Researcher: The target is a HigA family addiction module antidote protein from Bacteroidales.

Target sequence: MGNLGEPFIPTHPGEIVKEELEYRGISQKSFAKVVGVSYTMLNDILNGKRPMSTEFALLMEAAIGISADLLVNMQTRYNLQMARKDQKNIDRFEKLRNICASLL

Starting minibinder sequence: GREALLAAIKELLKKIRGVVKTGDSSRADEFESLVDSFLEKVREFVAAGGEISEKITGKLSRYLNIYAYAVPEERYEKVHAKAAAVN

Computed backbone of the complex, before any changes:
Amino acid sequence: MGNLGEPFIPTHPGEIVKEELEYRGISQKSFAKVVGVSYTMLNDILNGKRPMSTEFALLMEAAIGISADLLVNMQTRYNLQMARKDQKNIDRFEKLRNICASLL
Amino acid sequence: GREALLAAIKELLKKIRGVVKTGDSSRADEFESLVDSFLEKVREFVAAGGEISEKITGKLSRYLNIYAYAVPEERYEKVHAKAAAVN
């Protein structure tokens, strides 16, 4: 049996846009031209190397019908999840929680 | 046969994809019903000697992850537990 029950993992909103373009058979280069963004910017967002802005999310909704609300929520949650997994943040926030607990 | 079951599984994945990309929480019952049907067809396919590809399981896993952003956590966890139980 395959891995149907995989644990939840952070999903960058660019993945759903990338999958939609692949599903429609539209190249990223052609899509970037049509929507008026640089190919490099589009590729970086779709590969999770660059955050998706609210304006970009609205552009995706207008162009290919993916909910901008969904994309914005995905980006926000992705940012939080990645920041919380960063060991530097884990150590810093642990120290802060200990300090703040002693203030109660 | 196995061929018909595999075709049904792929068609159900297509429908699941179409619903989840809307981010529409009012369609959550529809999404969950499609996933239930998908899991039943997977059980039938495996019982018939079929082996589900990682491409298919990977797609469902991705759609479940996206679904988590469209619904309350409780609904996501319920659907995820159903998928995990098939293994």
């Amino acid at each position: 049996m395959g891995n149907l029950g995989e644990p939840f993992i952070p999903t960058h909103p660019g993945e759903i846009v990338k999958e939609e373009l692949e599903y429609r058979g539209i190249s990223q280069k052609s899509f970037a031209k049509v929507v008026g963004v640089s190919y490099t910017m589009l590729n970086d967002i779709l590969n999770g190397k660059r955050p998706m802005s609210t304006e970009f999310a609205l552009l995706m909704e207008a162009a290919i019908g993916i909910s901008a609300d969904l994309l914005v929520n995905m980006q926000t949650r992705y940012n939080l999840q990645m920041a919380r997994k960063d060991q530097k943040n884990i150590d810093r926030f642990e120290k802060l929680r200990n300090i703040c607990a002693s203030l109660l | 046969g196995r061929e018909a079951l595999l075709a049904a599984i792929k068609e159900l994945l297509k429908k699941i994809r179409g619903v989840v990309k809307t981010g529409d929480s009012s369609r959550a019952d529809e999404f969950e019903s499609l996933v239930d049907s998908f899991l039943e067809k997977v059980r039938e396919f495996v019982a018939a000697g079929g082996e589900i590809s990682e491409k298919i399981t990977g797609k469902l896993s991705r759609y479940l992850n996206i679904y988590a952003y469209a619904v309350p956590e409780e609904r996501y966890e319920k659907v995820h537990a159903k998928a995990a139980a098939v293994n």

Modeller: All structures and binding effects here are computed predictions, not measurements.

Researcher: Does replacing binder tyrosine 63 to arginine, in helix 3, gain or lose affinity?

Modeller: Neither; predicted affinity is conserved. The tyrosine lies against target Glu19 and hydrogen bonds to it. Arginine instead forms a salt bridge with Glu19 and a hydrogen bond with target Tyr23, apparently an even trade. The starting design remains the reference, the best so far, on which each variant is built.

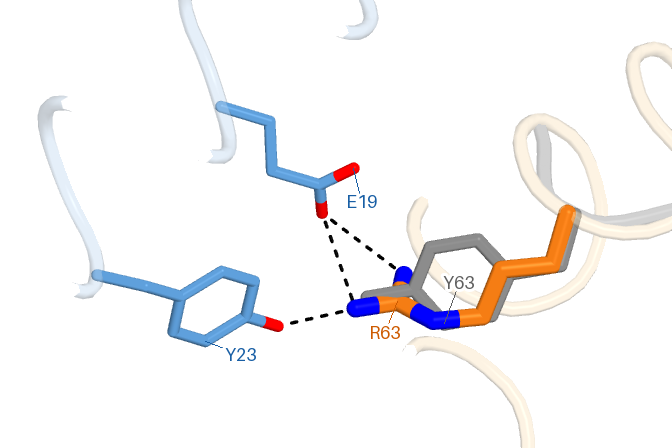
Tyrosine 63 to arginine, with the old side chain gray, the new one orange, and target Glu19 and Tyr23 blue. Here and below, any dashes link polar atoms that lie close in one sampled model; the text follows the consensus of the predictions, so the two can differ.

Researcher: Is the variant with leucine 64 to tyrosine and asparagine 65 to leucine, both in helix 3, worse at binding?

Modeller: No, it is predicted to be equivalent. Binder Leu64 grazes target Leu4, while Asn65 rests on target Phe8. Neither new side chain can be placed reliably, so the contacts cannot explain the tie. The reference stands.

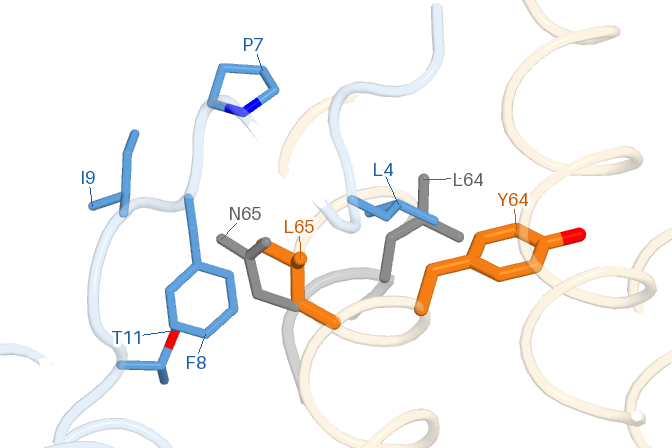
Leucine 64 to tyrosine and asparagine 65 to leucine, with target Leu4, Phe8 and Thr11.

Researcher: Good or bad for binding: tyrosine 69 to alanine, in helix 3?

Modeller: Neither good nor bad in the prediction, so tyrosine stays. Its ring meets target Phe8, Met74 and Arg77, and it hydrogen bonds to the backbone of target Thr11. The alanine's placement is uncertain, but the tie suggests that the ring brings little net benefit despite those contacts.

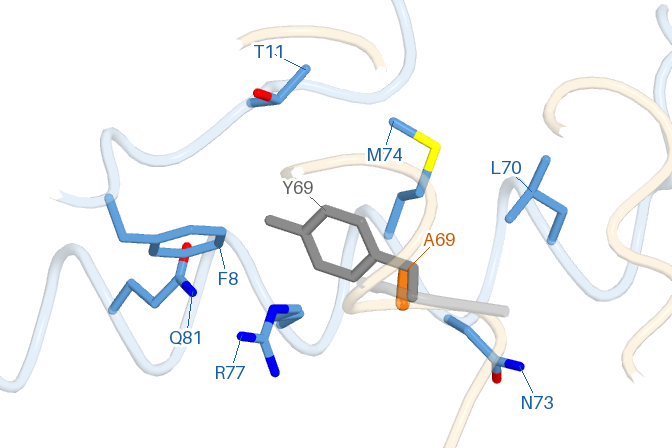
Tyrosine 69 to alanine, with target Phe8, Thr11, Met74 and Arg77.

Researcher: Does asparagine 87 to arginine, at the binder's tail, sacrifice binding strength?

Modeller: No, predicted strength is preserved. Asparagine only skims the target's N-terminal stretch, Met1 to Gly5, and arginine finds no lasting partner, which probably explains why the added charge matters little. The reference is unchanged.

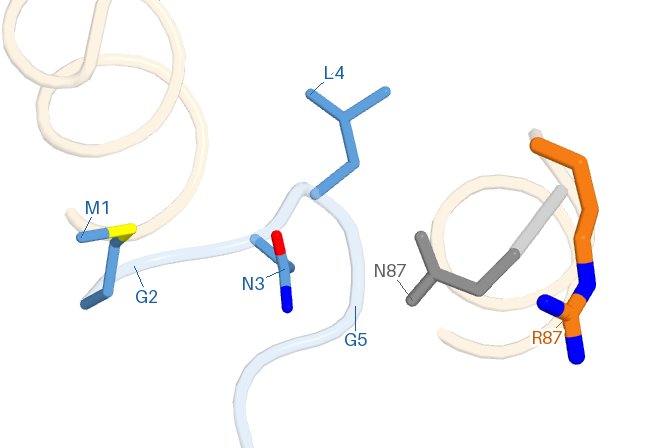
Asparagine 87 to arginine, with target Met1 through Gly5.

Researcher: Is arginine 17 to leucine, in helix 1, an upgrade or a downgrade?

Modeller: A large predicted upgrade, and this variant becomes the reference. Arginine forms a salt bridge with target Glu20 and leans on Tyr23. Leucine gives up the bridge, keeps Tyr23 and adds packing against target Ile16 and Glu19. Although this target helix is acidic, Ile16, the Tyr23 ring and the carbon stem of Glu19 offer a nonpolar patch. Covering it is plausibly worth more than a salt bridge that competes with water.

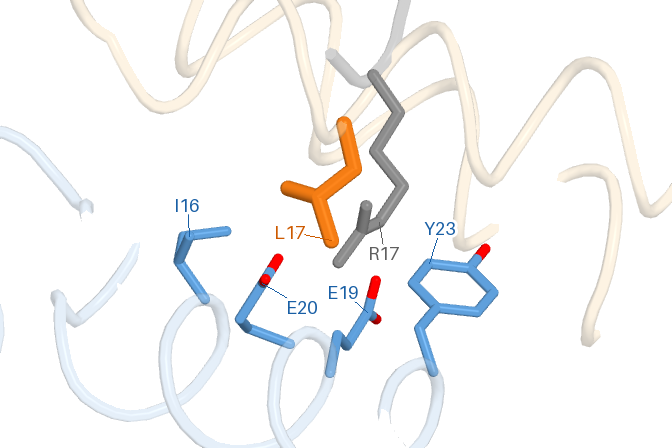
Arginine 17 to leucine, with target Ile16, Glu19, Glu20 and Tyr23.

Researcher: With Leu17 in place, does alanine 84 to leucine, in helix 4, gain or lose affinity?

Modeller: Neither; computed affinity holds, and the reference keeps alanine. A faint contact with target Gly5 becomes a faint one with Leu4, so the larger side chain seems to bury little. Binder His80 also loses its hydrogen bond to the backbone of target Glu6, without evident cost.

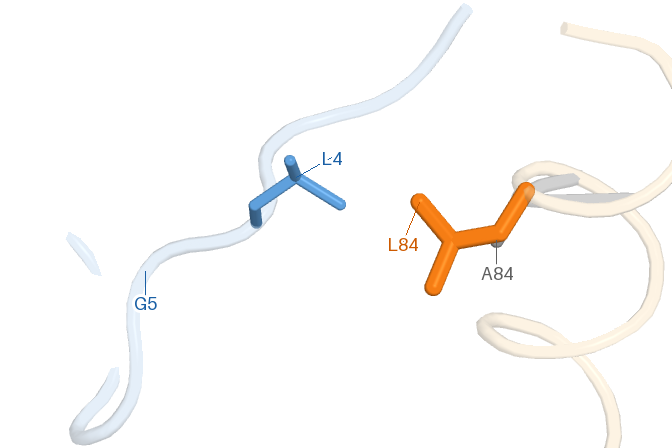
Alanine 84 to leucine, with target Leu4 and Gly5.

Researcher: Is the variant with tyrosine 69 to valine and alanine 70 to phenylalanine, in helix 3, worse than the reference?

Modeller: No, it is predicted to bind better, and both replacements carry forward. In the reference, Tyr69 contacts target Phe8, Leu70, Met74 and Arg77; valine sits against Leu70, Asn73 and Met74. Binder Ala70 has no stable partner, whereas phenylalanine reaches target Leu70. Moving the bulk along by one position may fit this largely hydrophobic helix face better, though neither replacement can take the credit alone.

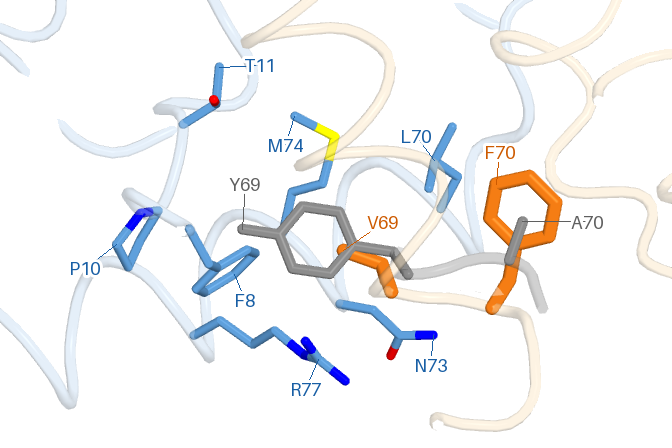
Tyrosine 69 to valine and alanine 70 to phenylalanine, with target Phe8, Leu70, Asn73 and Met74.

Researcher: Good or bad for binding: leucine 60 to valine with phenylalanine 70 to methionine, both in helix 3?

Modeller: Bad, by prediction, so neither is kept. Valine packs against target Leu4, which Leu60 only brushes in the reference, but methionine scarcely reaches target Leu70. Losing the ring's broad contact is the likelier cause, although the two effects are not separated.

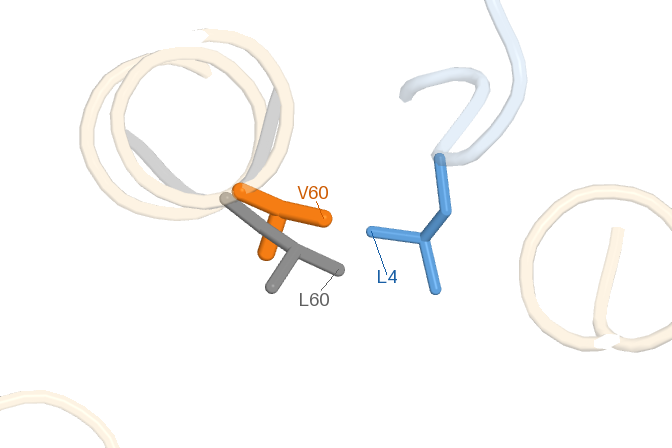
Leucine 60 to valine, with target Leu4.

Researcher: Does lysine 21 to tyrosine in helix 1, with arginine 62 to histidine in helix 3, sacrifice binding strength?

Modeller: Yes, a great deal of predicted strength is lost, and the reference stands. Binder Lys21 forms a salt bridge with target Glu20, despite the like charge of target Arg24 nearby. Tyrosine substitutes a hydrogen bond and adds contact with target Ile16. Binder Arg62 lies against target Glu15 and pairs with Glu19, whereas histidine hydrogen bonds to target Thr11.

Elsewhere, binder Ile52 gains contact with target Met1, but binder Leu17 and Lys59 lose their packing against target Tyr23 and Glu19, respectively. The pair may unsettle the fit along the acidic helix.

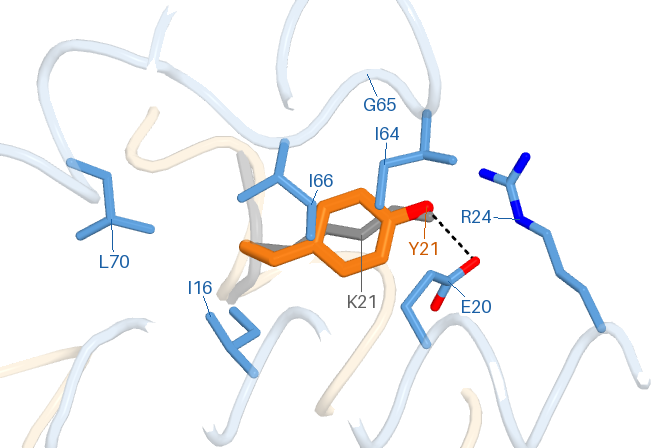
Lysine 21 to tyrosine, with target Ile16, Glu20, Arg24 and Ile66.

Researcher: Is lysine 21 to glutamine, with isoleucine 66 to phenylalanine in binder helix 3, an upgrade or a downgrade?

Modeller: A predicted downgrade, so both are dropped. Glutamine keeps the backbone hydrogen bond with target Ser67 but trades the Glu20 salt bridge for a hydrogen bond. Binder Ile66 touches target Ile16, Leu70 and Met74; phenylalanine exchanges Leu70 for Thr11. Binder Lys59 again loses its packing against target Glu19. The missing charge, the bulkier ring or both could be responsible.

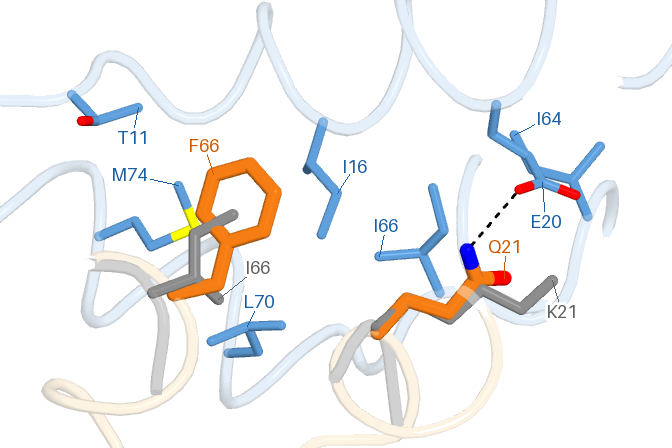
Lysine 21 to glutamine and isoleucine 66 to phenylalanine, with target Thr11, Ile16, Glu20, Leu70 and Met74.

Researcher: Does alanine 68 to glycine, in helix 3, gain or lose affinity?

Modeller: Neither; modelled affinity is conserved, and alanine stays. It hardly meets target Arg77, while glycine's backbone hydrogen bonds to that residue. Glycine tends to destabilize helices, which might offset the new bond.

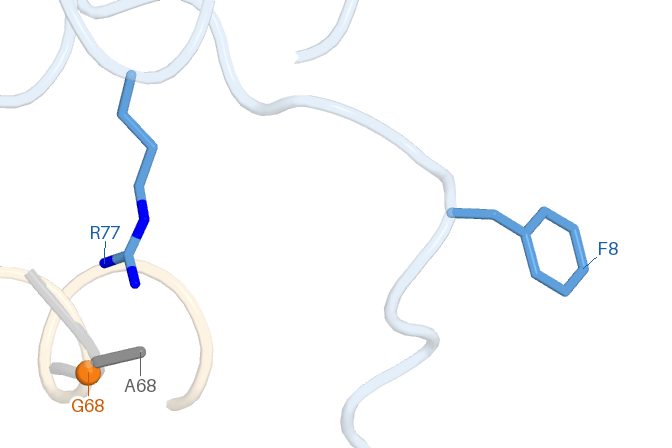
Alanine 68 to glycine, with target Phe8 and Arg77.

Researcher: Is the variant with lysine 59 to tyrosine in helix 3 and alanine 83 to histidine in helix 4 worse at binding?

Modeller: Yes, it is predicted to be worse, and the reference holds. Both lysine and tyrosine rest against target Glu19. Binder Ala83 fits against target Leu4, but histidine makes no persistent contact, and binder His80 loses its packing and hydrogen bond with target Gly5. A larger residue at 83 may displace this target loop, though removing a positive charge beside the acidic helix could also matter.

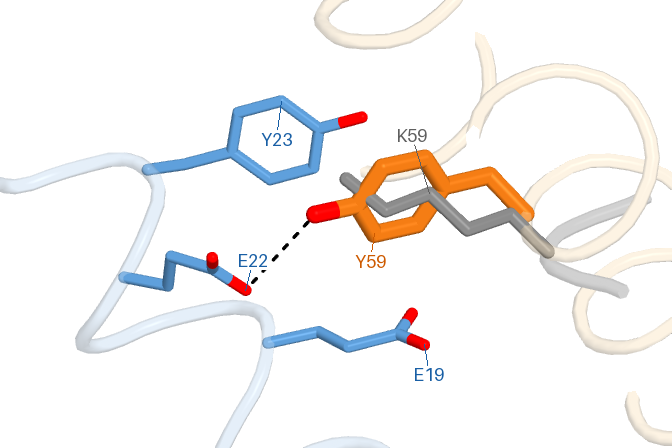
Lysine 59 to tyrosine, with target Glu19, Glu22 and Tyr23.

Researcher: Good or bad for binding: lysine 14 to methionine, in helix 1?

Modeller: Neither, according to the prediction, so lysine remains. Both side chains lie against target Tyr23, suggesting that a long carbon chain serves here with or without a charge. Binder His80 loses its hydrogen bond to the backbone of target Gly5, so that bond alone seems dispensable.

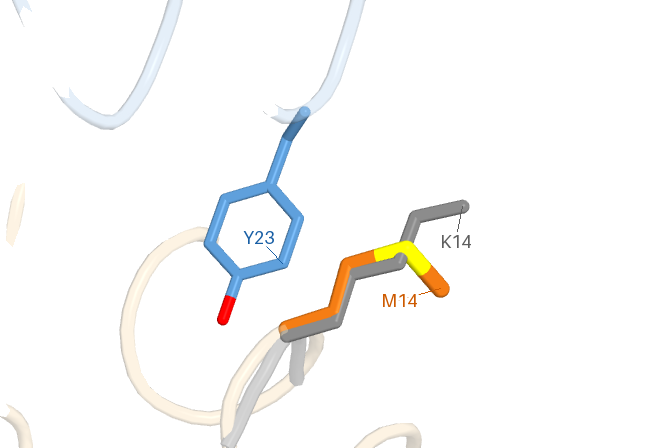
Lysine 14 to methionine, with target Tyr23.

Researcher: Does glycine 23 to leucine, in the loop after helix 1, with alanine 84 to tyrosine in helix 4, sacrifice binding strength?

Modeller: Yes, predicted strength falls sharply, and neither is kept. Binder Gly23 just grazes target Ser67 and Leu70, as Ala84 does target Gly5. The new side chains have no reliable placement, so contacts offer no explanation. The loop may need glycine's small size or backbone freedom, but the tyrosine could also be at fault.

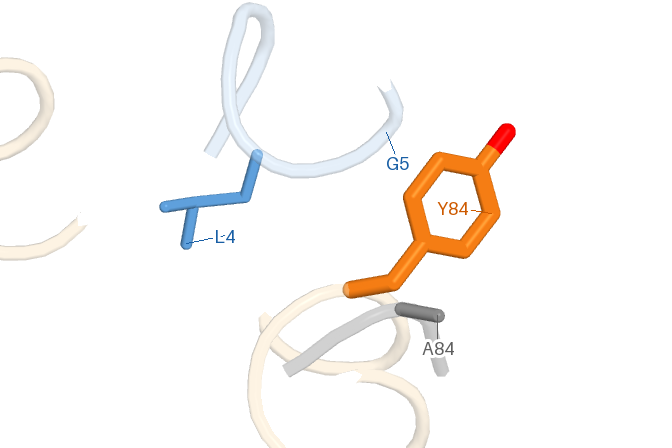
Alanine 84 to tyrosine, with target Leu4 and Gly5.

Researcher: Is alanine 84 to histidine, on its own, an upgrade or a downgrade?

Modeller: Neither; a sideways move in predicted binding, leaving the reference unchanged. Histidine brushes target Leu4 as well as Gly5, and binder Ser61 gains a hydrogen bond to the backbone of target Asn3. Since position 84 tolerates both leucine and histidine, suspicion for the previous loss leans toward position 23, without proof.

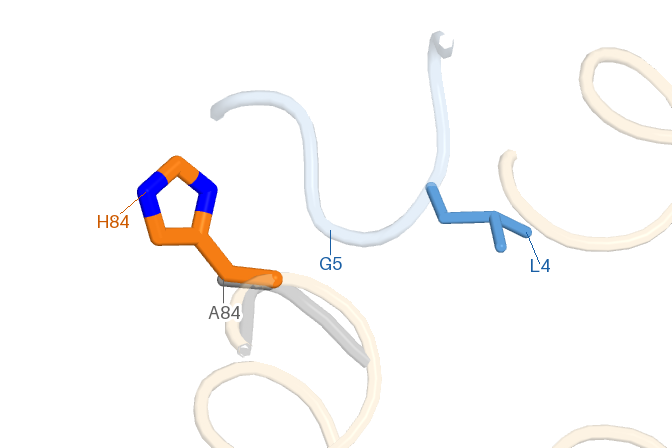
Alanine 84 to histidine, with target Leu4 and Gly5.

Researcher: Does glutamate 54 to aspartate with arginine 62 to leucine, both in helix 3, gain or lose affinity?

Modeller: It gains predicted affinity and becomes the reference. Neither residue at 54 holds a target contact. Leucine at 62 gives up arginine's salt bridge with target Glu19 and packs against both Glu15 and Glu19. Binder Lys55 and Lys59 gain salt bridges with target Glu22, while binder Lys59, His80 and Ala83 lose packing against target Glu19, Gly5 and Leu4, respectively. Leucine plausibly covers the glutamates' carbon stems while the lysines pair the charges, but its effect is not isolated from the aspartate's.

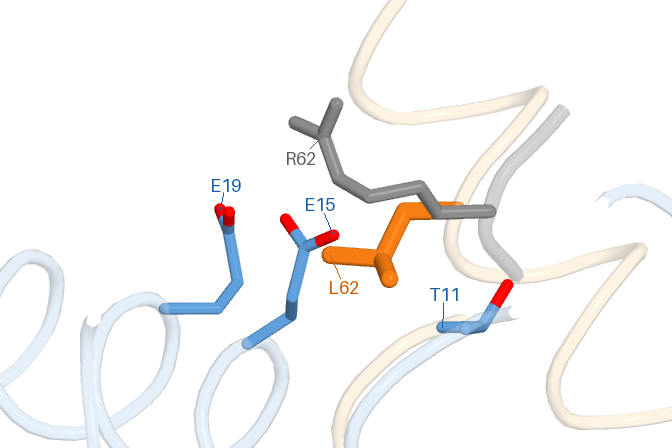
Arginine 62 to leucine, with target Thr11, Glu15 and Glu19.

Researcher: Which design is best overall?

Modeller: That last variant, which is predicted to bind far better than the start. It carries Leu17, Asp54, Leu62, Val69 and Phe70.

Its sequence: GREALLAAIKELLKKILGVVKTGDSSRADEFESLVDSFLEKVREFVAAGGEISDKITGKLSLYLNIYAVFVPEERYEKVHAKAAAVN

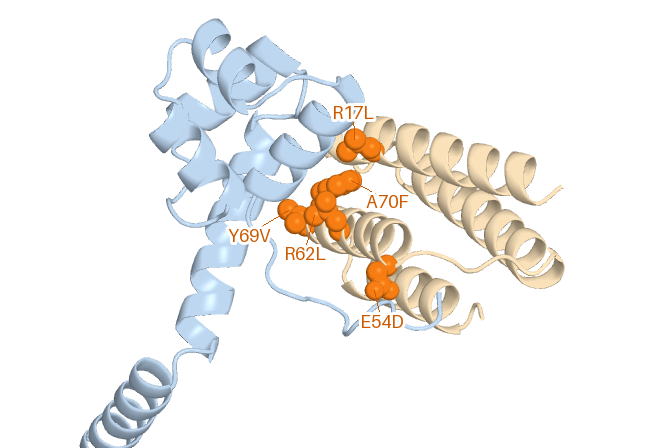
The whole final complex, with the target pale blue, the binder pale orange and the side chains that differ from the start as orange spheres.

Researcher: What does this target want from a binder?

Modeller: The predictions favor nonpolar packing bordered by positive charges. The clearest case is leucine at binder position 17, against target Ile16, Glu19 and Tyr23. With support only from paired replacements, they also favor binder Leu62 over target Glu15 and Glu19, and a cluster of branched Ile66 and Val69 plus aromatic Phe70 over the target's Leu70 and Met74 patch.

Around that packing, binder Lys21 pairs with target Glu20, and binder Lys55 and Lys59 with target Glu22. Binder Leu60, Tyr76 and His80 give the target's N-terminal loop nonpolar and ring surfaces to rest on.

The replacements at binder positions 14, 63, 68 and 87 change little, as do the single ones at 84. The predictions disfavor variants that remove lysine at 21 or 59, lose the ring at 70, or add bulk at 23, 66 or 83, though each of those changes comes with a second replacement that may share the blame.